Student: The target is a lipocalin-like domain-containing protein from Bdellovibrionales.

Target sequence: MQFMFKTILTSAVIFFSATAAFATELTPGNIVGRYNVTAKAGFQKVYVKFRVVNTREFEIQRTYPDGHSDEECNGTYNLTNSFYLNEYAILAANKTFKGIFTCPSDRNKKIDFNIDFGDTTVEDLVKGTTVTVTTSMAPIKLSAYVKKQ

Starting minibinder: MTILEEFLIEFEKELKKALEPDSPEEKRKSLIKRFNKQMKKFDKIVDENVEEIINEELQKVEEKILEILESVYSEIN

Computed backbone of the complex, before any changes:
Amino acid sequence: MQFMFKTILTSAVIFFSATAAFATELTPGNIVGRYNVTAKAGFQKVYVKFRVVNTREFEIQRTYPDGHSDEECNGTYNLTNSFYLNEYAILAANKTFKGIFTCPSDRNKKIDFNIDFGDTTVEDLVKGTTVTVTTSMAPIKLSAYVKKQ
Amino acid sequence: MTILEEFLIEFEKELKKALEPDSPEEKRKSLIKRFNKQMKKFDKIVDENVEEIINEELQKVEEKILEILESVYSEIN
């Protein structure tokens, strides 16, 4: 009885966070890989190669259409749920990637950012999806298209 | 982490009271707002300590939140 009831409660919370039968929730393990990112800051597009290396580390590098690239930077991250209760007191979660990195050109300058994944799935990342990014480098929220290579 | 744990202990007590049949709706709304405010504070702590906090520690906190909700709902049945 305890095991059955525990399963039902857990399923209700997870089901609210994952609305499709084959939708794969993001985890530090299953987001490992390489991503092409296009961020829009006003009228300017920024192209970024983004690599989640393992369960703690990532690499990030701005690229340009003419083929050159800026230096490769590296950092650490947490993938966390921002929990909340809806109006019916039902638990829900919003998935967030919280990163901080430094670059070889200035190891004293730490740059932080958050990716609001919401309910984005592994399948969405493969197909390509748009997310919201906030960073200490910019005063406004950025829209970013993210696609797994 | 200690501040969040203390909050969760008190939250469990208050949630059980708020789910009683004769509990005023205003108490449920206040509880929802307090929980959401505390979760935002925790989120900010993670933002400020990205290099010190690891994903395994975050998973333990998330499991504790789910455990408390499970405890509350198990008493209903």
């Amino acid at each position: 009885m305890q095991f059955m009831f525990k399963t039902i409660l857990t399923s209700a919370v997870i089901f609210f966070s994952a609305t499709a039968a084959f939708a794969t929730e993001l985890t530090p393990g299953n987001i490992v890989g390489r991503y092409n990112v296009t961020a829009k800051a006003g009228f300017q597009k920024v192209y970024v190669k983004f690599r989640v290396v393992n369960t703690r580390e990532f690499e990030i590098q701005r690229t340009y259409p003419d083929g050159h690239s800026d230096e490769e930077c590296n950092g650490t991250y947490n993938l966390t749920n921002s929990f909340y209760l809806n109006e019916y007191a039902i638990l829900a979660a919003n998935k967030t990637f919280k990163g901080i990195f430094t670059c070889p050109s200035d190891r004293n300058k730490k740059i932080d950012f958050n990716i609001d994944f919401g309910d984005t799935t592994v399948e969405d990342l493969v197909k390509g999806t748009t997310v919201t990014v906030t960073t200490s480098m910019a005063p406004i929220k950025l829209s970013a298209y993210v696609k797994k290579q | 982490m200690t501040i969040l744990e203390e909050f969760l202990i008190e939250f469990e007590k208050e949630l059980k009271k708020a789910l009683e049949p004769d509990s005023p709706e205003e108490k449920r709304k206040s509880l929802i707002k307090r929980f959401n405010k505390q979760m935002k504070k925790f989120d900010k702590i993670v933002d400020e300590n990205v290099e010190e906090i690891i994903n395994e520690e975050l998973q333990k906190v998330e499991e504790k939140i789910l455990e408390i909700l499970e405890s509350v709902y198990s008493e209903i049945n």

Tutor: Every structure and effect on binding discussed here is computed, not measured.

Student: If we swap in F35W/E62K/L66F, does the binder hold on any differently?

Tutor: Yes, its predicted hold is far weaker. Binder Phe35 lies against target Tyr84, Leu85 and Leu91, Glu62 hydrogen-bonds to target Asn81, and Leu66 grazes target Leu91. The variant has no reliable placement. Added bulk or the reversed charge could be responsible, but the swaps can't be separated.

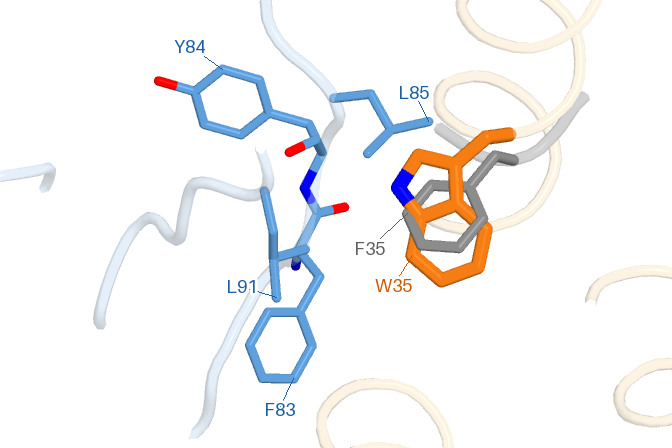
F35W, with the old side chain gray, the new one orange, and target Phe83, Tyr84, Leu85 and Leu91 blue. Here and below, any dashes link polar atoms that lie close in one sampled model; the description keeps to bonds found in a majority of the models.

Student: Would ordering N36L give me a better binder?

Tutor: No, a far worse one is predicted. Binder Asn36 rests on target Tyr84 and hydrogen-bonds to the backbone of Leu85. Leucine's side chain cannot make that bond, which may be why no convincing complex emerges.

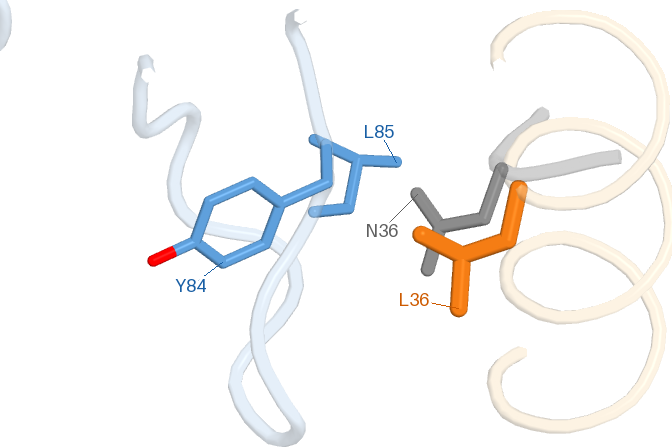
N36L beside target Tyr84 and Leu85.

Student: What is the expected effect of I32R/V46Q/N55F?

Tutor: It is expected to diminish binding. The binder shifts, with Arg32 gaining backbone bonds to target Leu85 and Asn86, while Gln46 only brushes target Lys98, where valine packed. Phe55 loses asparagine's bonds to the target backbone at Thr55 and Leu79. Any of these could contribute.

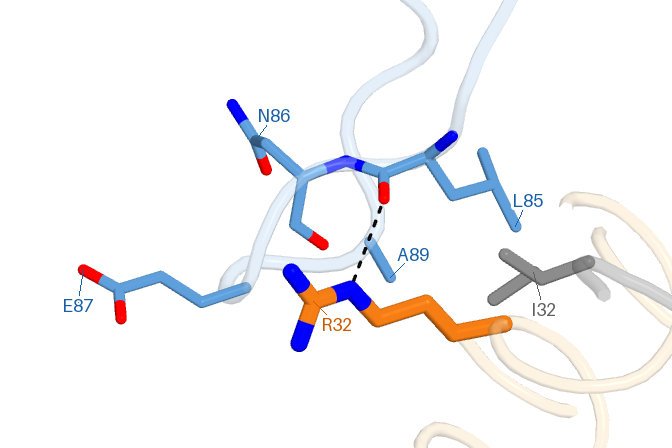
I32R with target Leu85, Asn86, Glu87 and Ala89.

Student: Does L58G change the hold?

Tutor: Yes, the modelled hold weakens. Binder Leu58 sits against target Asn78 and Thr80, whereas glycine makes no lasting contact and the binder shifts. Glycine may also loosen the third helix.

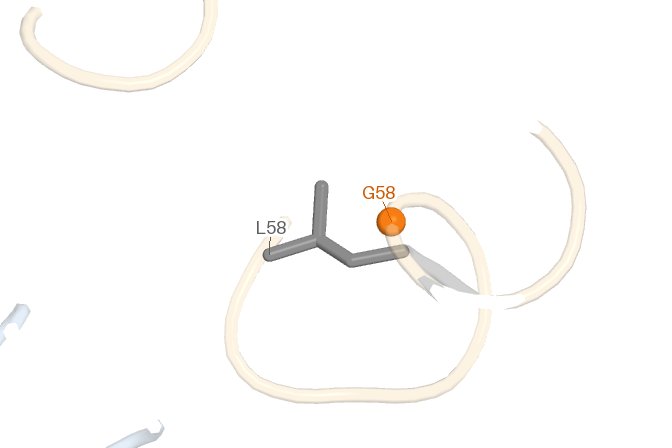
L58G, with the old binder laid onto the new pose.

Student: Would Y73E be a better binder to order?

Tutor: No, it is predicted to be about equivalent. Binder Tyr73 touches target Phe5 and Leu9, while glutamate only skims Val13. That packing seems dispensable, though new hydrogen bonds elsewhere may compensate.

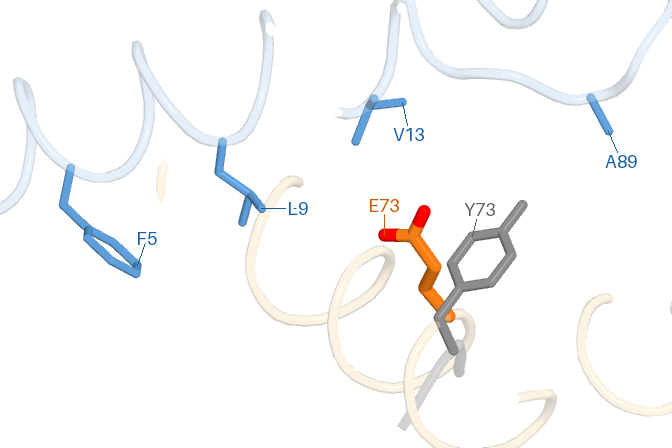
Y73E near target Phe5, Leu9 and Val13.

Student: What should I expect from E56Y?

Tutor: Much weaker predicted binding, with no dependable pose. Binder Glu56, in the third helix, has no persistent target contact, so the contacts don't explain this.

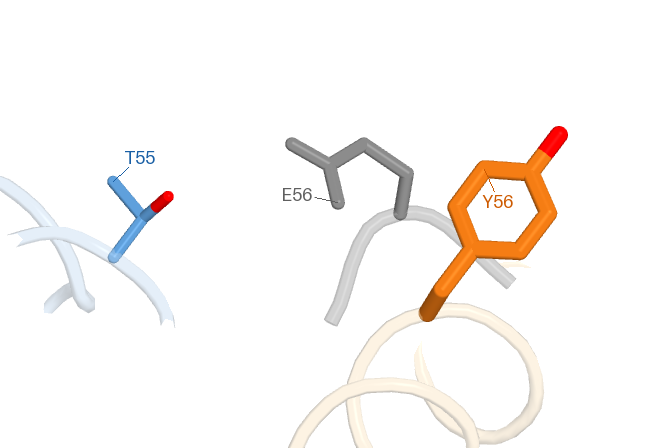
E56Y near target Thr55.

Student: If we swap in I32L, is the hold any different?

Tutor: Yes, it is computed to be far weaker. Binder Ile32 fits against target Leu85, Glu87 and Ala89, and the leucine variant can't be placed reliably. Both side chains are hydrophobic and equal in size, so shape probably matters here.

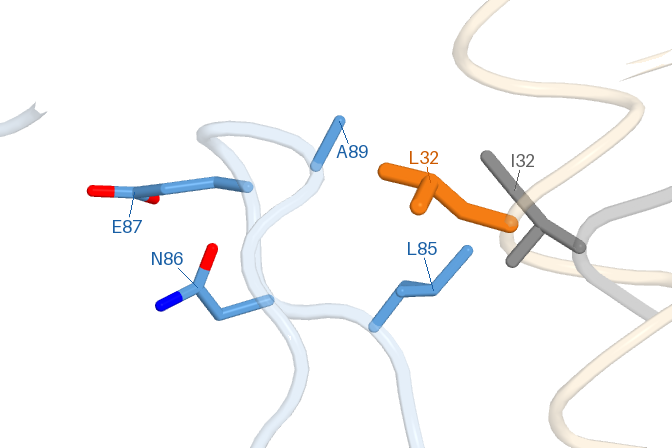
I32L among target Leu85, Glu87 and Ala89.

Student: Would D47S give me a better binder?

Tutor: Yes, a far better one by prediction, and it becomes the reference, the design that further swaps build on. In the binder's second helix, Asp47 forms a salt bridge with target Lys98 and a hydrogen bond to Asn114. Serine simply hydrogen-bonds to Lys98, while the backbones of binder Val50 and Glu51 gain bonds to target Arg56. The smaller residue may let the helix end settle closer.

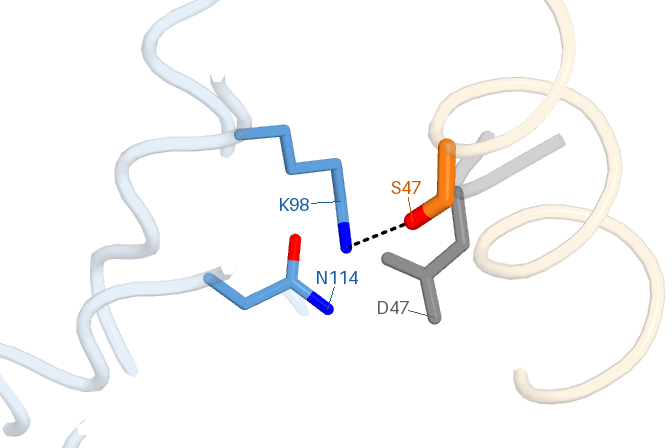
D47S with target Lys98 and Asn114.

Student: What is the expected effect of adding R28L/V50I/K64R?

Tutor: It is expected to enhance binding greatly, and all three swaps join the reference. Binder Leu28 still touches target Ala89 but gives up arginine's bond to the Glu87 backbone. Ile50, like valine, meets target Tyr77, Lys98 and Ile100, trading Thr76 for Gly99 and losing backbone bonds to Arg56 and Asn78. Binder position 64 has no stable contact either way. Fuller packing at 50 is a plausible reason, but this step doesn't isolate it.

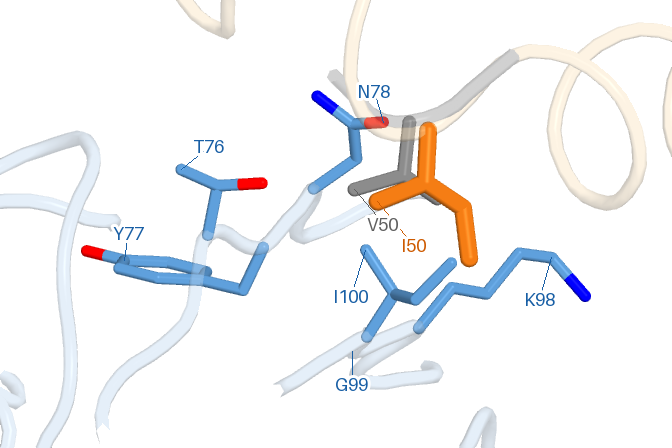
V50I among target Thr76, Tyr77, Lys98, Gly99 and Ile100.

Student: Does the binder hold on differently with L69A?

Tutor: Yes, far more weakly than the reference, the prediction says, and without a credible pose. Binder Leu69 leans on target Leu85, and alanine is probably too short to cover that hydrophobic surface.

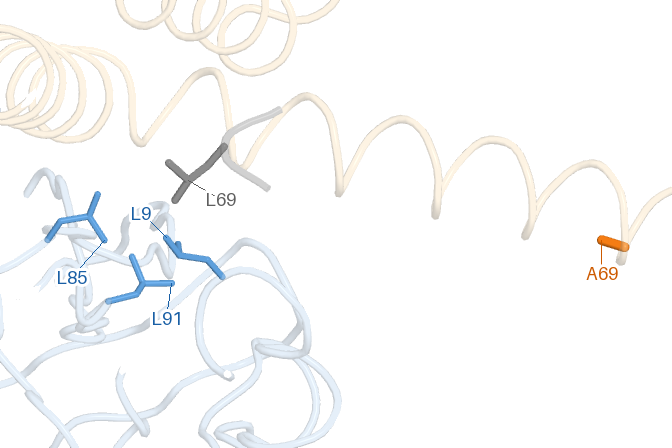
L69A near target Leu9, Leu85 and Leu91.

Student: Would ordering N36M improve on the reference?

Tutor: No, it is predicted to be far worse, with no trustworthy placement. Like leucine, methionine cannot reproduce asparagine's bond to the target Leu85 backbone, which strengthens the case that this bond matters.

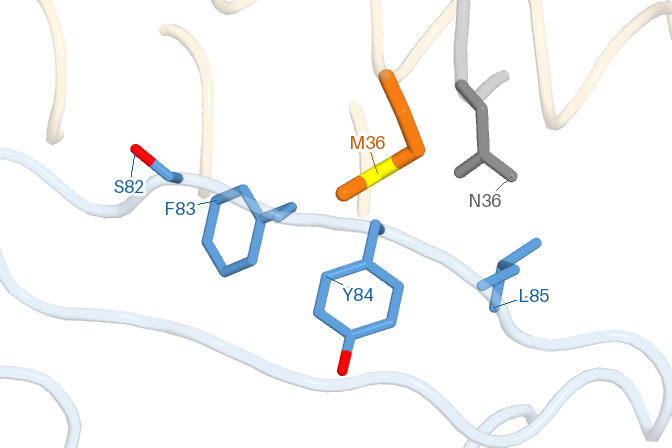
N36M beside target Phe83, Tyr84 and Leu85.

Student: In short, what should F35A/F42N/D43Q do?

Tutor: It is expected to diminish binding sharply, leaving the pose uncertain. The binder loses the Phe35 ring that covers target Phe83, Tyr84, Leu85 and Leu91, and the Asp43 charge that pairs with target Lys98. Phe42 hardly reaches the target but may support the binder's fold. The blame can't be divided.

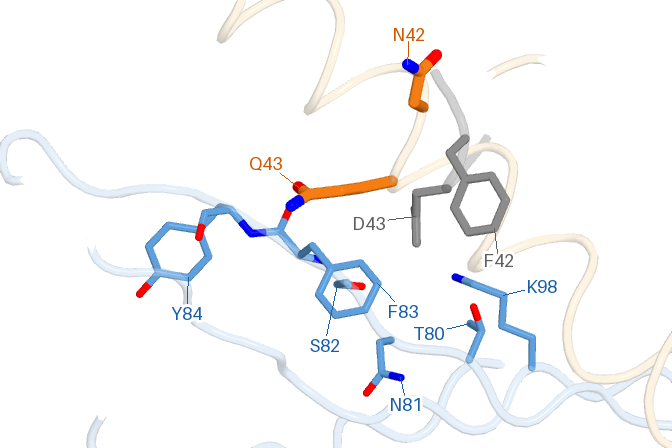
D43Q and F42N near target Asn81, Ser82 and Lys98.

Student: If we swap in I50L/L58Y/Y73W, does the hold change?

Tutor: Yes, the modelled hold drops steeply. Binder Leu50 loses target Tyr77, Tyr58 keeps leucine's partners, and Trp73 moves from target Leu9 to Met1, Gln2 and Phe5. The salt bridge from binder Asp43 to target Lys98 also disappears, suggesting a poorer fit along the second helix, though no single swap is implicated.

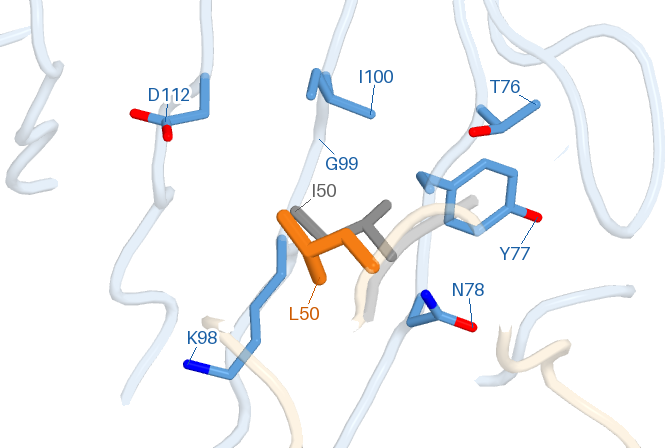
I50L with target Tyr77, Asn78, Lys98 and Ile100.

Student: Would N55S give me a better binder?

Tutor: No, a roughly equivalent one is predicted, so the reference stays. Binder Asn55 bonds to the target backbone at Thr55, Tyr77 and Leu79, while serine just grazes Pro28 and Thr55. The contacts don't explain why losing those bonds costs so little.

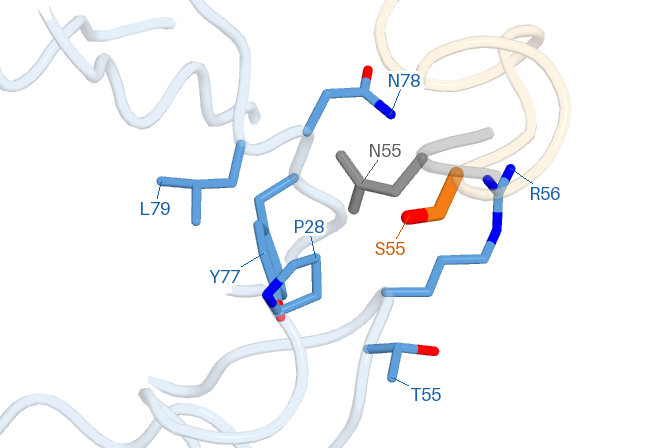
N55S near target Pro28, Thr55, Tyr77 and Leu79.

Student: What effect is expected from I50P?

Tutor: It is expected to diminish binding. Of isoleucine's target partners, proline retains only Ile100, and binder Asp43 loses its salt bridge. Proline offers less packing surface and may distort the end of the helix.

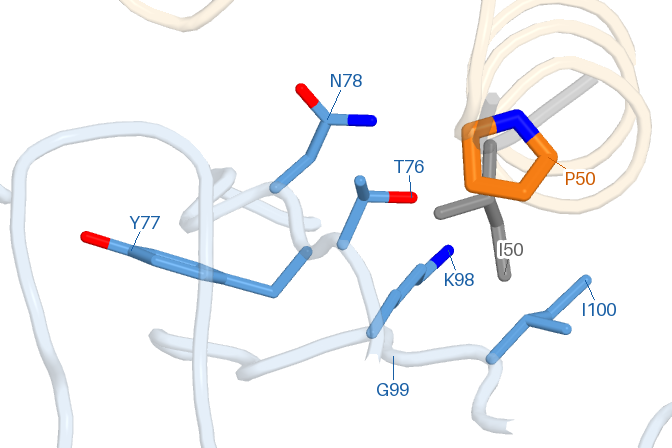
I50P among target Tyr77, Lys98, Gly99 and Ile100.

Student: Does I65K alter the hold?

Tutor: Yes, the computed hold is far weaker, and the binder sits differently. Its Ile65 only brushes target Phe83, and lysine finds no steady partner. So light a contact explains little, though a charge here might disturb the binder's own packing.

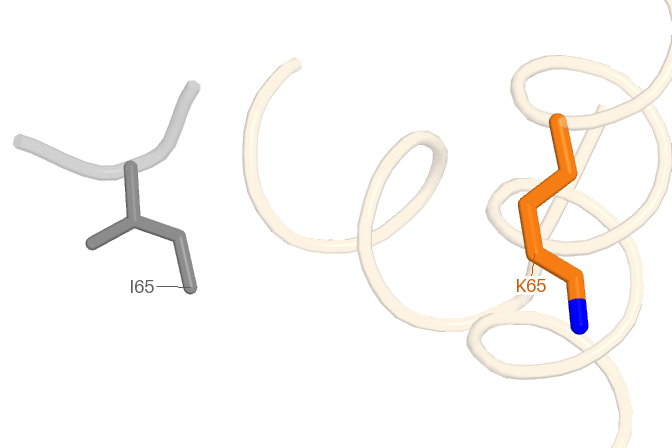
I65K, with the old binder laid onto the new pose.

Student: Would ordering Y73L get me a better binder?

Tutor: No, it is predicted to be about the same. Leucine gives up tyrosine's contact with target Leu9, and as with glutamate, the loss appears unimportant.

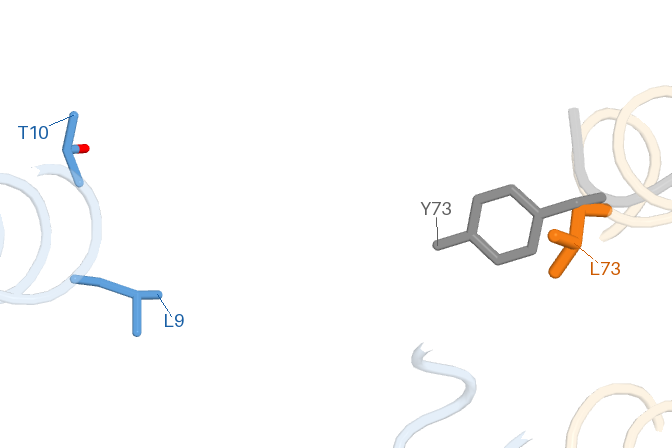
Y73L beside target Leu9 and Thr10.

Student: Which design comes out best overall?

Tutor: The one carrying R28L/D47S/V50I/K64R, which has a confidently modelled interface and is predicted to bind far better than the start.

Final sequence: MTILEEFLIEFEKELKKALEPDSPEEKLKSLIKRFNKQMKKFDKIVSENIEEIINEELQKVEERILEILESVYSEIN

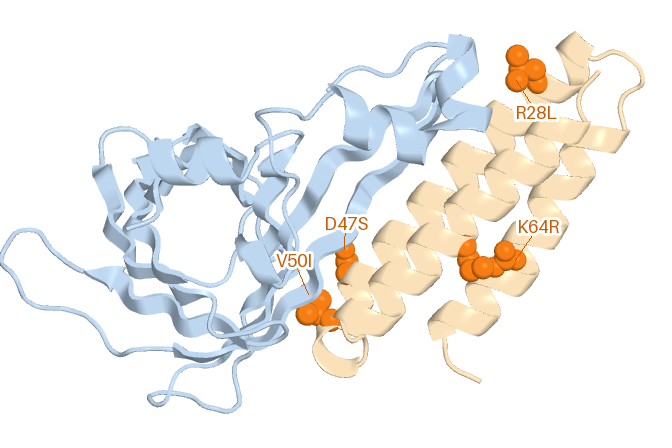
The whole final complex, with the target pale blue, the binder pale orange and the changed side chains as orange spheres.

Student: What does this target want from a binder?

Tutor: The predictions favor hydrophobic cover over the target's Phe83, Tyr84, Leu85 and their neighbors, supplied by binder Ile32, Phe35, Met39 and Leu69. Single swaps support isoleucine's shape at 32, leucine's reach at 69, and a polar Asn36 that bonds to the target backbone.

Around target Lys98 and Ile100, they favor a small, polar Ser47 and a branched, hydrophobic Ile50 on the binder, with its Leu58 against target Asn78 and Thr80. Binder Asp43 and Glu62 supply acidic partners for target Lys98 and Asn81, although neither is changed alone.

They disfavor hydrophobic replacements at binder position 36, proline at 50, tyrosine at 56, glycine at 58 and lysine at 65. There is more freedom at 55, which tolerates serine, and at 73, which tolerates glutamate or leucine.